A minibinder against an Hsp20/alpha-crystallin family protein

A surface that mixes hydrocarbon with charge poses a problem for a binder, which must shield the nonpolar groups from water without depriving the polar ones of partners. The site on this target, an Hsp20/alpha-crystallin family protein from Lentisphaerota, was of that kind, with aliphatic, aromatic and acidic side chains spread over strands and loops. All the structures and binding effects described here were computed, and none was measured.

Target sequence: MNEEVKKNEQYMEVLPAADIIDDEKNAVISLEVPGANAQTVTVEVKDQILSMEARSSLTWHGMPLLYKRSFQLSDAVDVENISAKTQDGVLTVTLPKSERAKVHRIQVQ

Starting binder, 66 residues: NRAYAGHYGVGLIERFFERVKADGTPAQRRDFLEQMRRYYAEIKDSLPPSADRARALFRRIEAELQ

Co-folded model of the target and the binder:
């Protein structure tokens, strides 16, 4: 076990508050991540689960904060085109809807 | 009615503020205040007008932990 990934880093895990807005083209998740930025944020999707982690420059009891949260995605999400942006302590994740979730109009002759 | 509680981390910051007031050592209070001063300096020029609750929270923190 010479190359163990460090799980002994001292941090305080925090569940960030989230707001979700859904419209015809996109679902958008906004997460509070004060003290984080694009260099400290990770967002990934695996098995229809979106997971985020964000390390913060803020500390509690000498320990840096680590924001962690996961979301179950519907099959309507186009996972290949998910995007994420951080600004002013907010992580915004945009989840476009896939083509199969769109209404296809069929002409009747 | 907490529409802006989450913006700029206000909800989390307020929870930590209440804990440091209730149970914080002097060193923990000073560390929290210094962190909040740095954080506010980073964001204050981008705060929208609707962020008055965030501004008020940081003023309270400064006043009560100084």
């Amino acid at each position: 076990m010479n190359e163990e990934v460090k799980k002994n880093e001292q941090y305080m895990e925090v569940l960030p508050a989230a707001d979700i807005i859904d419209d015809e083209k996109n679902a958008v998740i906004s997460l509070e991540v004060p003290g984080a930025n694009a260099q400290t944020v990770t967002v990934e999707v695996k098995d229809q689960i979106l997971s985020m982690e964000a390390r913060s420059s803020l500390t509690w009891h000498g320990m840096p904060l680590l924001y962690k949260r996961s979301f179950q995605l519907s099959d309507a999400v186009d996972v290949e085109n998910i995007s994420a942006k951080t600004q002013d302590g907010v992580l915004t994740v945009t989840l476009p809807k896939s083509e199969r979730a769109k209404v296809h109009r069929i002409q009747v002759q | 009615n907490r529409a802006y509680a989450g913006h700029y981390g206000v909800g989390l910051i307020e929870r930590f503020f209440e804990r440091v007031k209730a149970d914080g050592t002097p060193a923990q209070r000073r560390d929290f205040l210094e962190q909040m001063r740095r954080y506010y300096a980073e964001i204050k020029d981008s705060l929208p007008p609707s962020a008055d609750r965030a501004r008020a929270l940081f003023r309270r923190i400064e006043a009560e932990l100084q």

At the outset, the binder's first two helices lay against target Pro34, Leu58 and Trp60, among other residues, and a loop preceded the first helix. Each round altered the working design, meaning the best one up to that point, and was judged against it.

Round 1. Due to A5S and F16L, the predicted interaction was reinforced. In the first helix, binder Phe16 had rested on target Trp60 and Leu65, whereas the smaller Leu16 kept only Trp60. Loop residue 5 grazed target Glu32 as either alanine or serine. These contacts did not explain the gain. Both changes entered the working design.

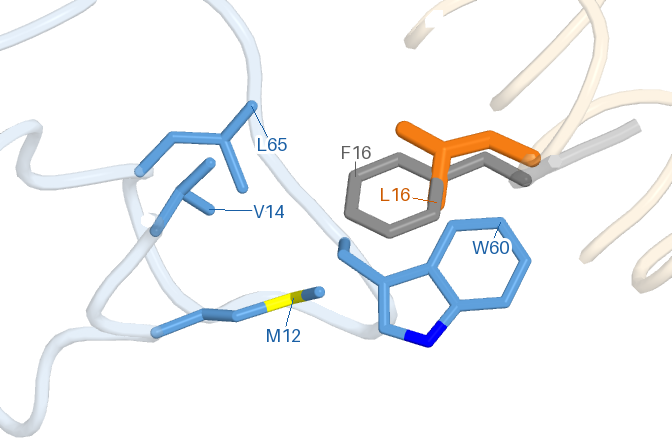
F16L near target Trp60 and Leu65, with the old side chain gray, the new one orange and target residues blue. Here and below, any dashes link polar atoms that lie close in one sampled model; some don't hold up in repeat predictions, and the text doesn't count them.

Round 2. Predicted affinity after L12Y and I13H was greatly reduced, and no reliable complex emerged. In the first helix, binder Leu12 had lain against target Pro34 and Tyr67 while its backbone hydrogen-bonded to Glu32, and binder Ile13 had also met the proline. Rigid rings bearing polar atoms probably fitted this nonpolar patch poorly. The pair was discarded.

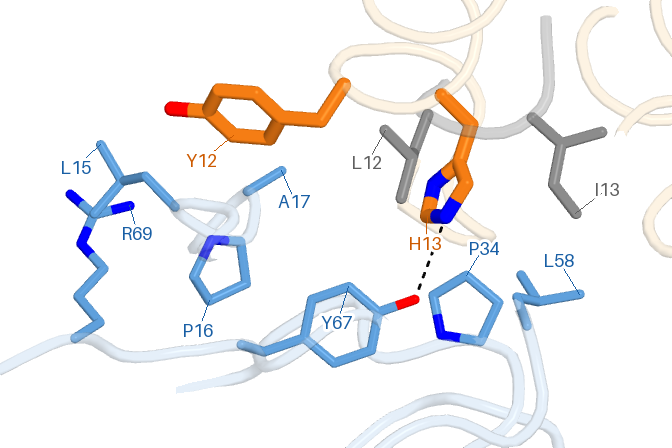
L12Y and I13H beside target Pro34, Leu58 and Tyr67.

Round 3. Following G9A and Y39M, computed affinity decreased sharply relative to the working design, leaving the pose uncertain. Binder Tyr39, in the second helix, had covered target Pro34, Gly35 and Leu58 with a flat face that methionine lacks. Gly9 had only brushed the target, but an added methyl group may have restricted its loop. Neither change was kept.

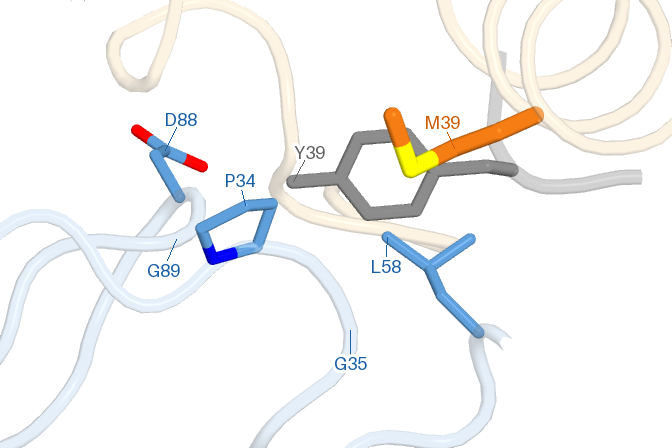
Y39M near target Pro34, Gly35 and Leu58.

Round 4. With L16E and Q28T, the modelled interaction was severely undermined, and the binder could not be placed with confidence. Binder Leu16 had leaned on target Trp60, where a carboxylate would probably pay heavily for lost hydration. In the second helix, threonine may have been too short to reach target His61 as Gln28 had. Both were rejected.

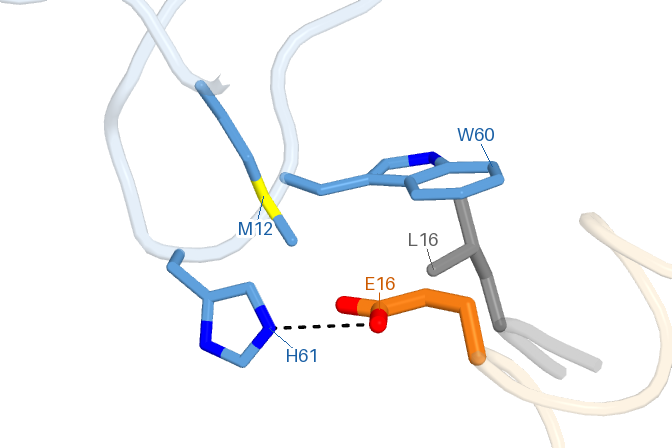
L16E beside target Trp60 and His61.

Round 5. Predicted affinity after R19L and Q28E was reduced. Binder Glu28 gained a hydrogen bond to target His61 and contact with Trp60, and binder Leu12 now packed against target Glu32. However, Leu19 in the first helix lost the contact that arginine had made with the tryptophan, as did the unchanged Leu16. The lost cover may have outweighed the new bond, and the working design stood.

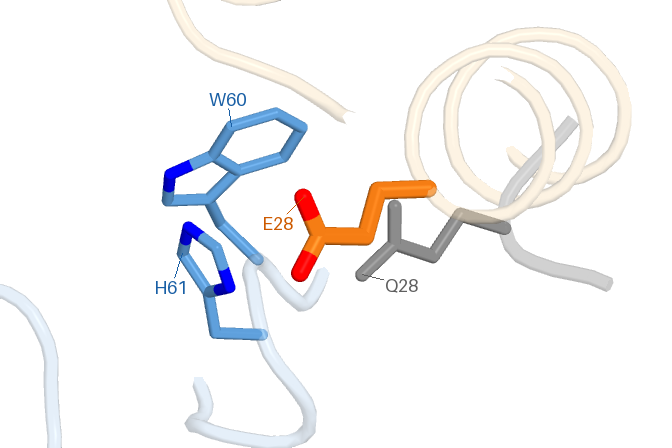
Q28E beside target Trp60 and His61.

Round 6. Following R19F and Q35Y, expected affinity fell far below that of the working design, with no dependable pose. Binder Gln35, in the second helix, had hydrogen-bonded to both the backbone and side chain of target Thr59, an arrangement that tyrosine was unlikely to reproduce. The effect of Phe19, replacing arginine against target Trp60, could not be separated. Both were dropped.

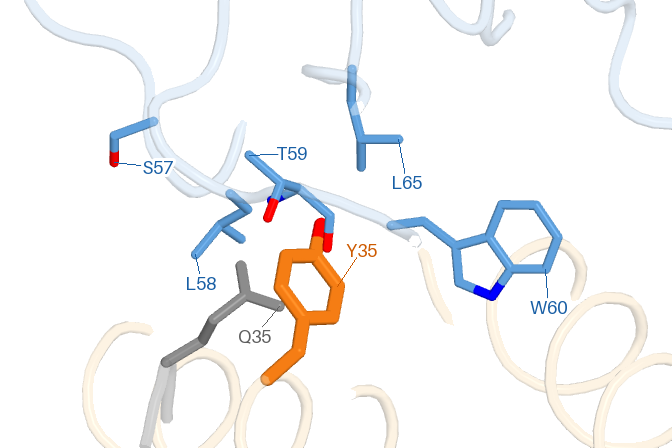
Q35Y near target Leu58, Thr59 and Trp60.

Round 7. Due to L12M, L16V and Y39S, the predicted interaction was badly undermined, and no credible complex was found. Three binder contacts were altered at once. Flexible methionine replaced leucine at target Pro34 and Tyr67, valine shortened the reach toward Trp60, and serine removed the ring over Pro34 and Leu58. Poorer nonpolar packing was the likely cost, and none was retained.

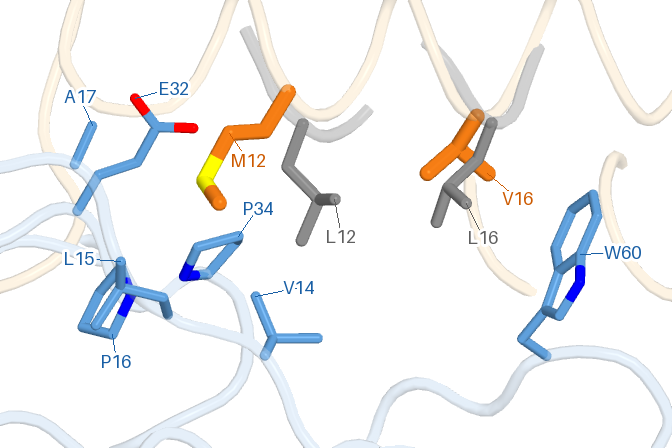
L12M and L16V near target Val14, Pro34 and Trp60, with the variant laid onto the earlier design's pose.

Round 8. Computed affinity after A3Y, G11N and I13N was much reduced, and the binder's position became uncertain. Binder Ala3 had made no lasting contact, and Gly11 had only skimmed target Glu32. The clearest liability was Asn13, which offered an amide where isoleucine had laid hydrocarbon on target Pro34, although the other changes may have contributed. All were set aside.

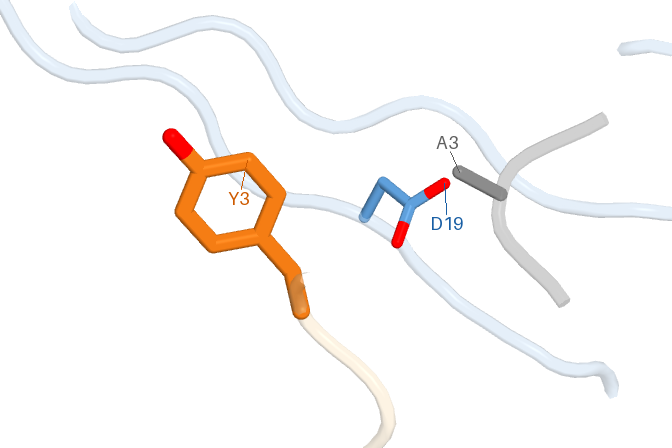
A3Y near target Asp19, with the variant laid onto the earlier design's pose.

Round 9. Following H7F and E62F, predicted affinity increased greatly over the working design. In the binder's loop, His7 had scarcely reached target Val90, but Phe7 spread across the strand residues Asp19, Ser30, Leu31, Glu32 and Val90. New hydrogen bonds joined the binder's Val10 backbone to target Glu32, and binder Tyr39 to the target's Gly35 backbone. Residue 62, in the third helix, had no steady target contact in either form, so the likelier cause was Phe7 anchoring the loop. Both changes were carried forward.

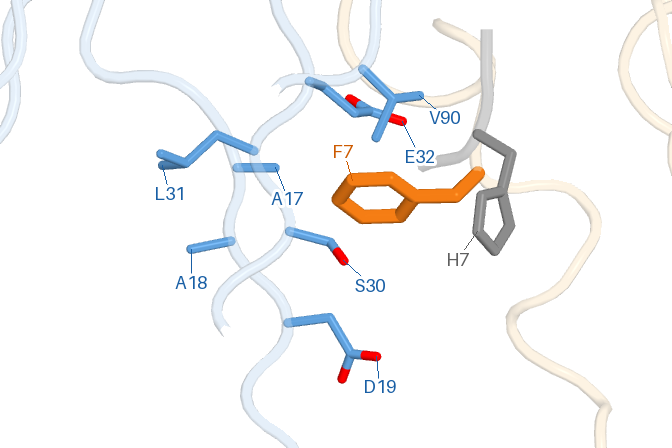
H7F among target Asp19, Ser30, Leu31, Glu32 and Val90.

Round 10. With L16F, R19Y and S46A, the modelled interaction was heavily undermined. Binder Phe16 regained target Leu65, and both new rings met Trp60. Yet Ala46, in the second helix, lacked the hydroxyl through which serine had hydrogen-bonded to target Asp88. Binder Leu12 also lost its backbone bond to Glu32, while Gln28 and Met36 left target His61 and Leu58. The added aromatic surface apparently could not compensate, and the variant was rejected.

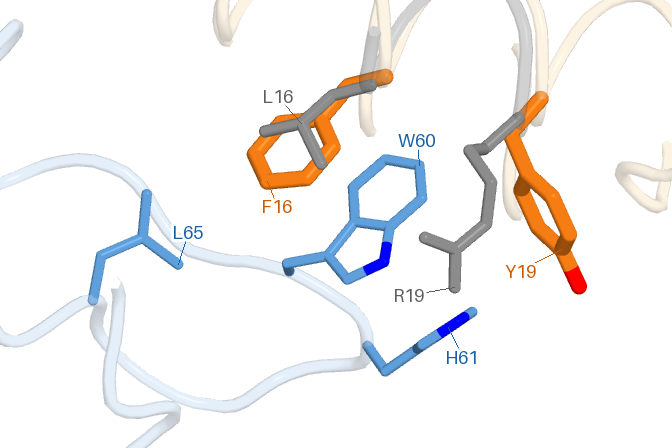
L16F and R19Y near target Trp60, His61 and Leu65.

Round 11. Predicted affinity after Y4R and F7T was reduced. Binder Thr7 merely grazed target Glu32 in place of the ring's broad footprint, and Arg4 lost the tyrosine's light touch on target Asp19 despite their opposite charges. The backbones of binder Val10, Gly11 and Leu12 all lost hydrogen bonds to Glu32, supporting the idea that Phe7 held this segment in place. Neither change was adopted.

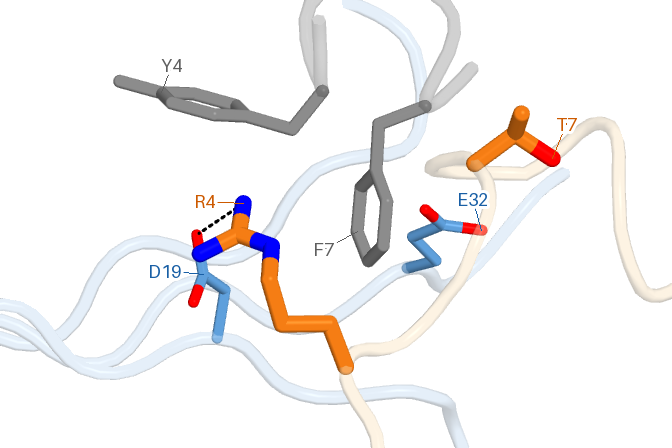
F7T and Y4R near target Asp19 and Glu32, with the old binder laid onto the new pose.

Round 12. Following L12H, M36N and S46Y, computed affinity decreased steeply from that of the working design, and no convincing pose remained. Polar side chains replaced binder Leu12 against target Pro34 and Tyr67, and second-helix Met36 against Leu58. Tyr46 still had a hydroxyl, but probably held it too far out to copy the serine's bond to target Asp88. All were discarded.

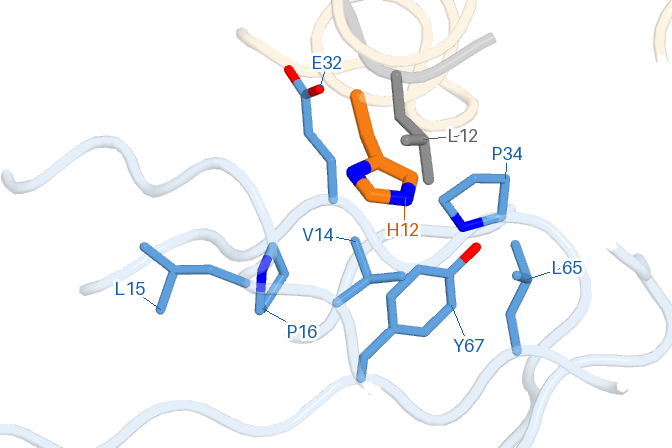
L12H near target Val14, Pro34 and Tyr67.

Round 13. Due to V10L and L12A, the expected interaction was greatly undermined, and the complex could not be modelled reliably. Both binder residues had hydrogen-bonded to target Glu32 through backbone atoms, which the changes preserved. Side-chain fit was therefore the likelier problem, particularly as alanine could hardly fill the leucine's place against target Pro34 and Tyr67. The pair was not kept.

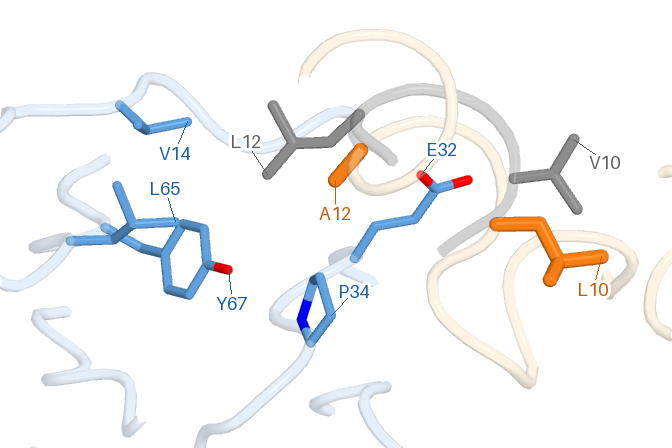
L12A and V10L near target Glu32, Pro34 and Tyr67.

Round 14. Predicted affinity after F7Y and Q35E was sharply reduced, with no trustworthy pose. Each change was small in shape but significant in chemistry. Binder Tyr7 added a hydroxyl that may have found no room or partner on the target's strands, while Glu35 lacked the amide donor that glutamine had offered target Thr59. Either could have been responsible, and both were dropped.

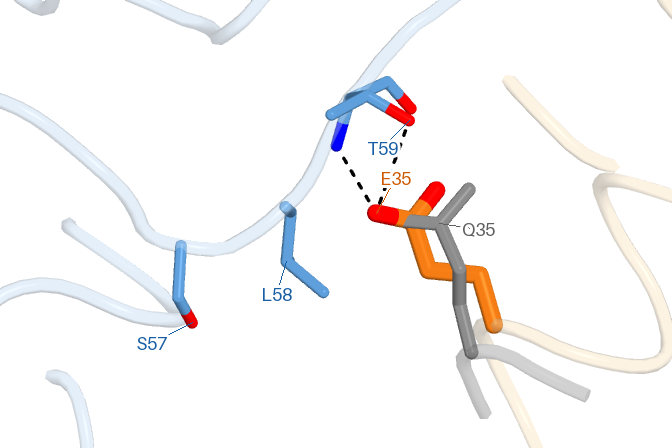
Q35E beside target Ser57, Leu58 and Thr59.

Round 15. Following R19Y and I43G, modelled affinity decreased greatly against the working design. Binder Tyr19 stayed on target Trp60, but Gly43 lost the isoleucine's contact with Asp88 and may have loosened the second helix. The pose shifted, so that binder Phe7 touched target Asp88 and Tyr8 formed a backbone-to-backbone hydrogen bond with it, while Val10 lost its bond to Glu32. The variant was set aside.

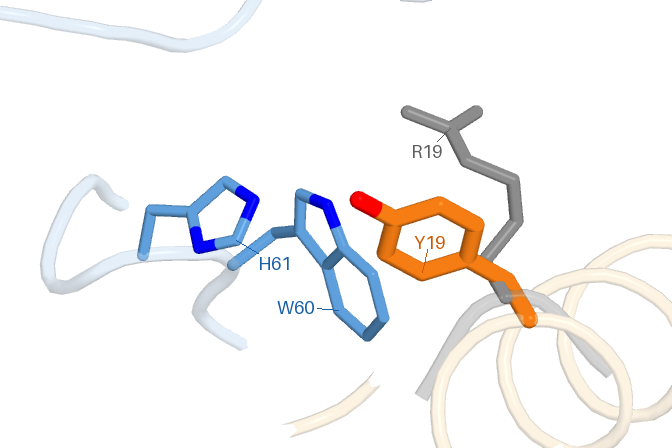
R19Y beside target Trp60 and His61.

Round 16. With I13Q and F32Y, the predicted interaction was severely undermined, leaving no well-defined placement. Binder Gln13 was another polar replacement for the isoleucine on target Pro34. In the second helix, Tyr32 added a hydroxyl to the ring that had rested on target Trp60. Both plausibly raised the cost of excluding water, and neither was retained.

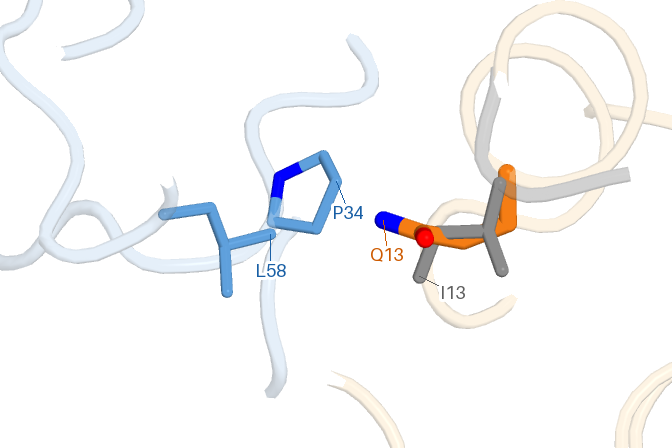
I13Q near target Pro34 and Leu58.

Round 17. Predicted affinity after Y8E, R19L and Q28E was improved. Binder Glu8 touched target Asp88 and Val90 as lightly as tyrosine had, and also grazed Glu32. Leu19 maintained the arginine's contact with target Trp60, while Glu28 eased away from His61. Elsewhere, binder Ser5 met target Asp19, Ile13 reached Leu58, and Gly9 gained a backbone bond to Glu32 as Leu12 lost one. R19L and Q28E had fared worse in round 5, but Phe7 and Phe62 had arrived since, so Y8E could not be credited alone. All three joined the working design.

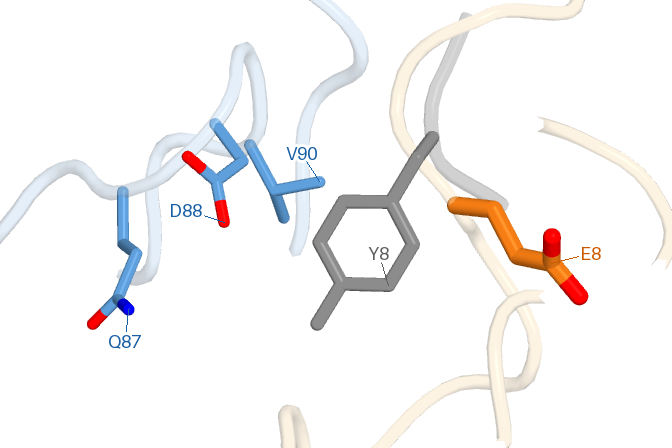
Y8E near target Gln87, Asp88 and Val90.

Round 18. Following L12D and L47F, computed affinity dropped far below that of the working design. Binder Asp12 kept target Tyr67 but lost Pro34, bringing charge to a nonpolar patch. Phe47, in the loop after the second helix, lost the leucine's contact with target Asp88, and binder Met36 left Leu58. New hydrogen bonds from the binder's Glu8 backbone to Glu32 and from Glu28 to His61, and closer packing of Ser46 on Asp88, apparently did not repay these losses. Both changes were rejected.

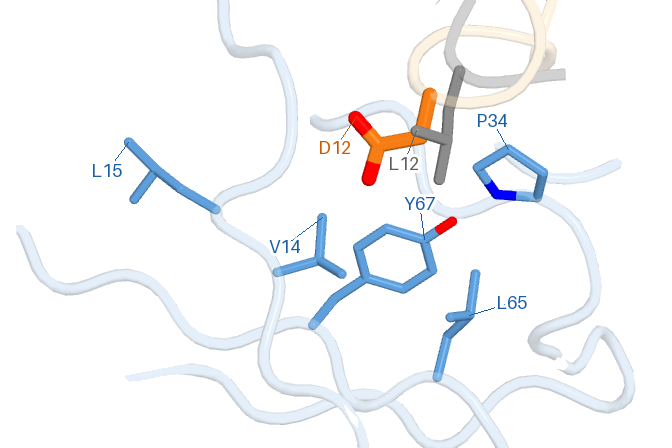
L12D near target Val14, Pro34 and Tyr67.

The best design overall was that of round 17, carrying A5S, H7F, Y8E, F16L, R19L, Q28E and E62F. It was predicted to bind far better than the starting design, through a confidently modelled interface.

Final binder: NRAYSGFEGVGLIERLFELVKADGTPAERRDFLEQMRRYYAEIKDSLPPSADRARALFRRIFAELQ

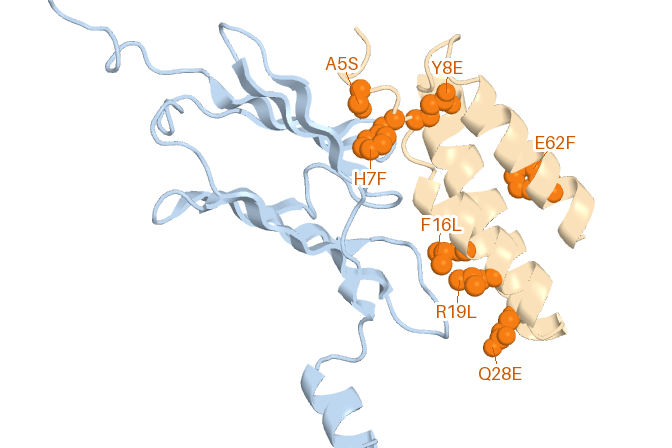
The final complex, with the target pale blue, the binder pale orange and side chains that differ from the start shown as orange spheres.

Because changes always came in groups, the preferences at single positions remained inferences. The predictions favored a plain aromatic ring at binder position 7, lying on the target's strands, with the backbone of residues 9 to 11 hydrogen-bonded to target Glu32. They favored branched aliphatic side chains, Leu12 and Ile13, on target Pro34, with binder Tyr39 and Met36 extending the cover over Leu58. Target Trp60 was best served by a nonpolar cluster of binder Leu16, Leu19, Val20 and Phe32, although arginine also served at 19. The preferred polar partners were the amide of binder Gln35 for target Thr59 and the small hydroxyl side chain of Ser46 for target Asp88, with binder Leu47 packed alongside.

The predictions argued against polar or charged groups at binder positions 12, 13, 16 and 36, added hydroxyls on Phe7 and Phe32, and glycine at 43. Every variant that replaced Leu12, Ile13, Gln35 or Tyr39 fared far worse, even with conservative substitutions, suggesting that this target required a match in shape as well as in polarity.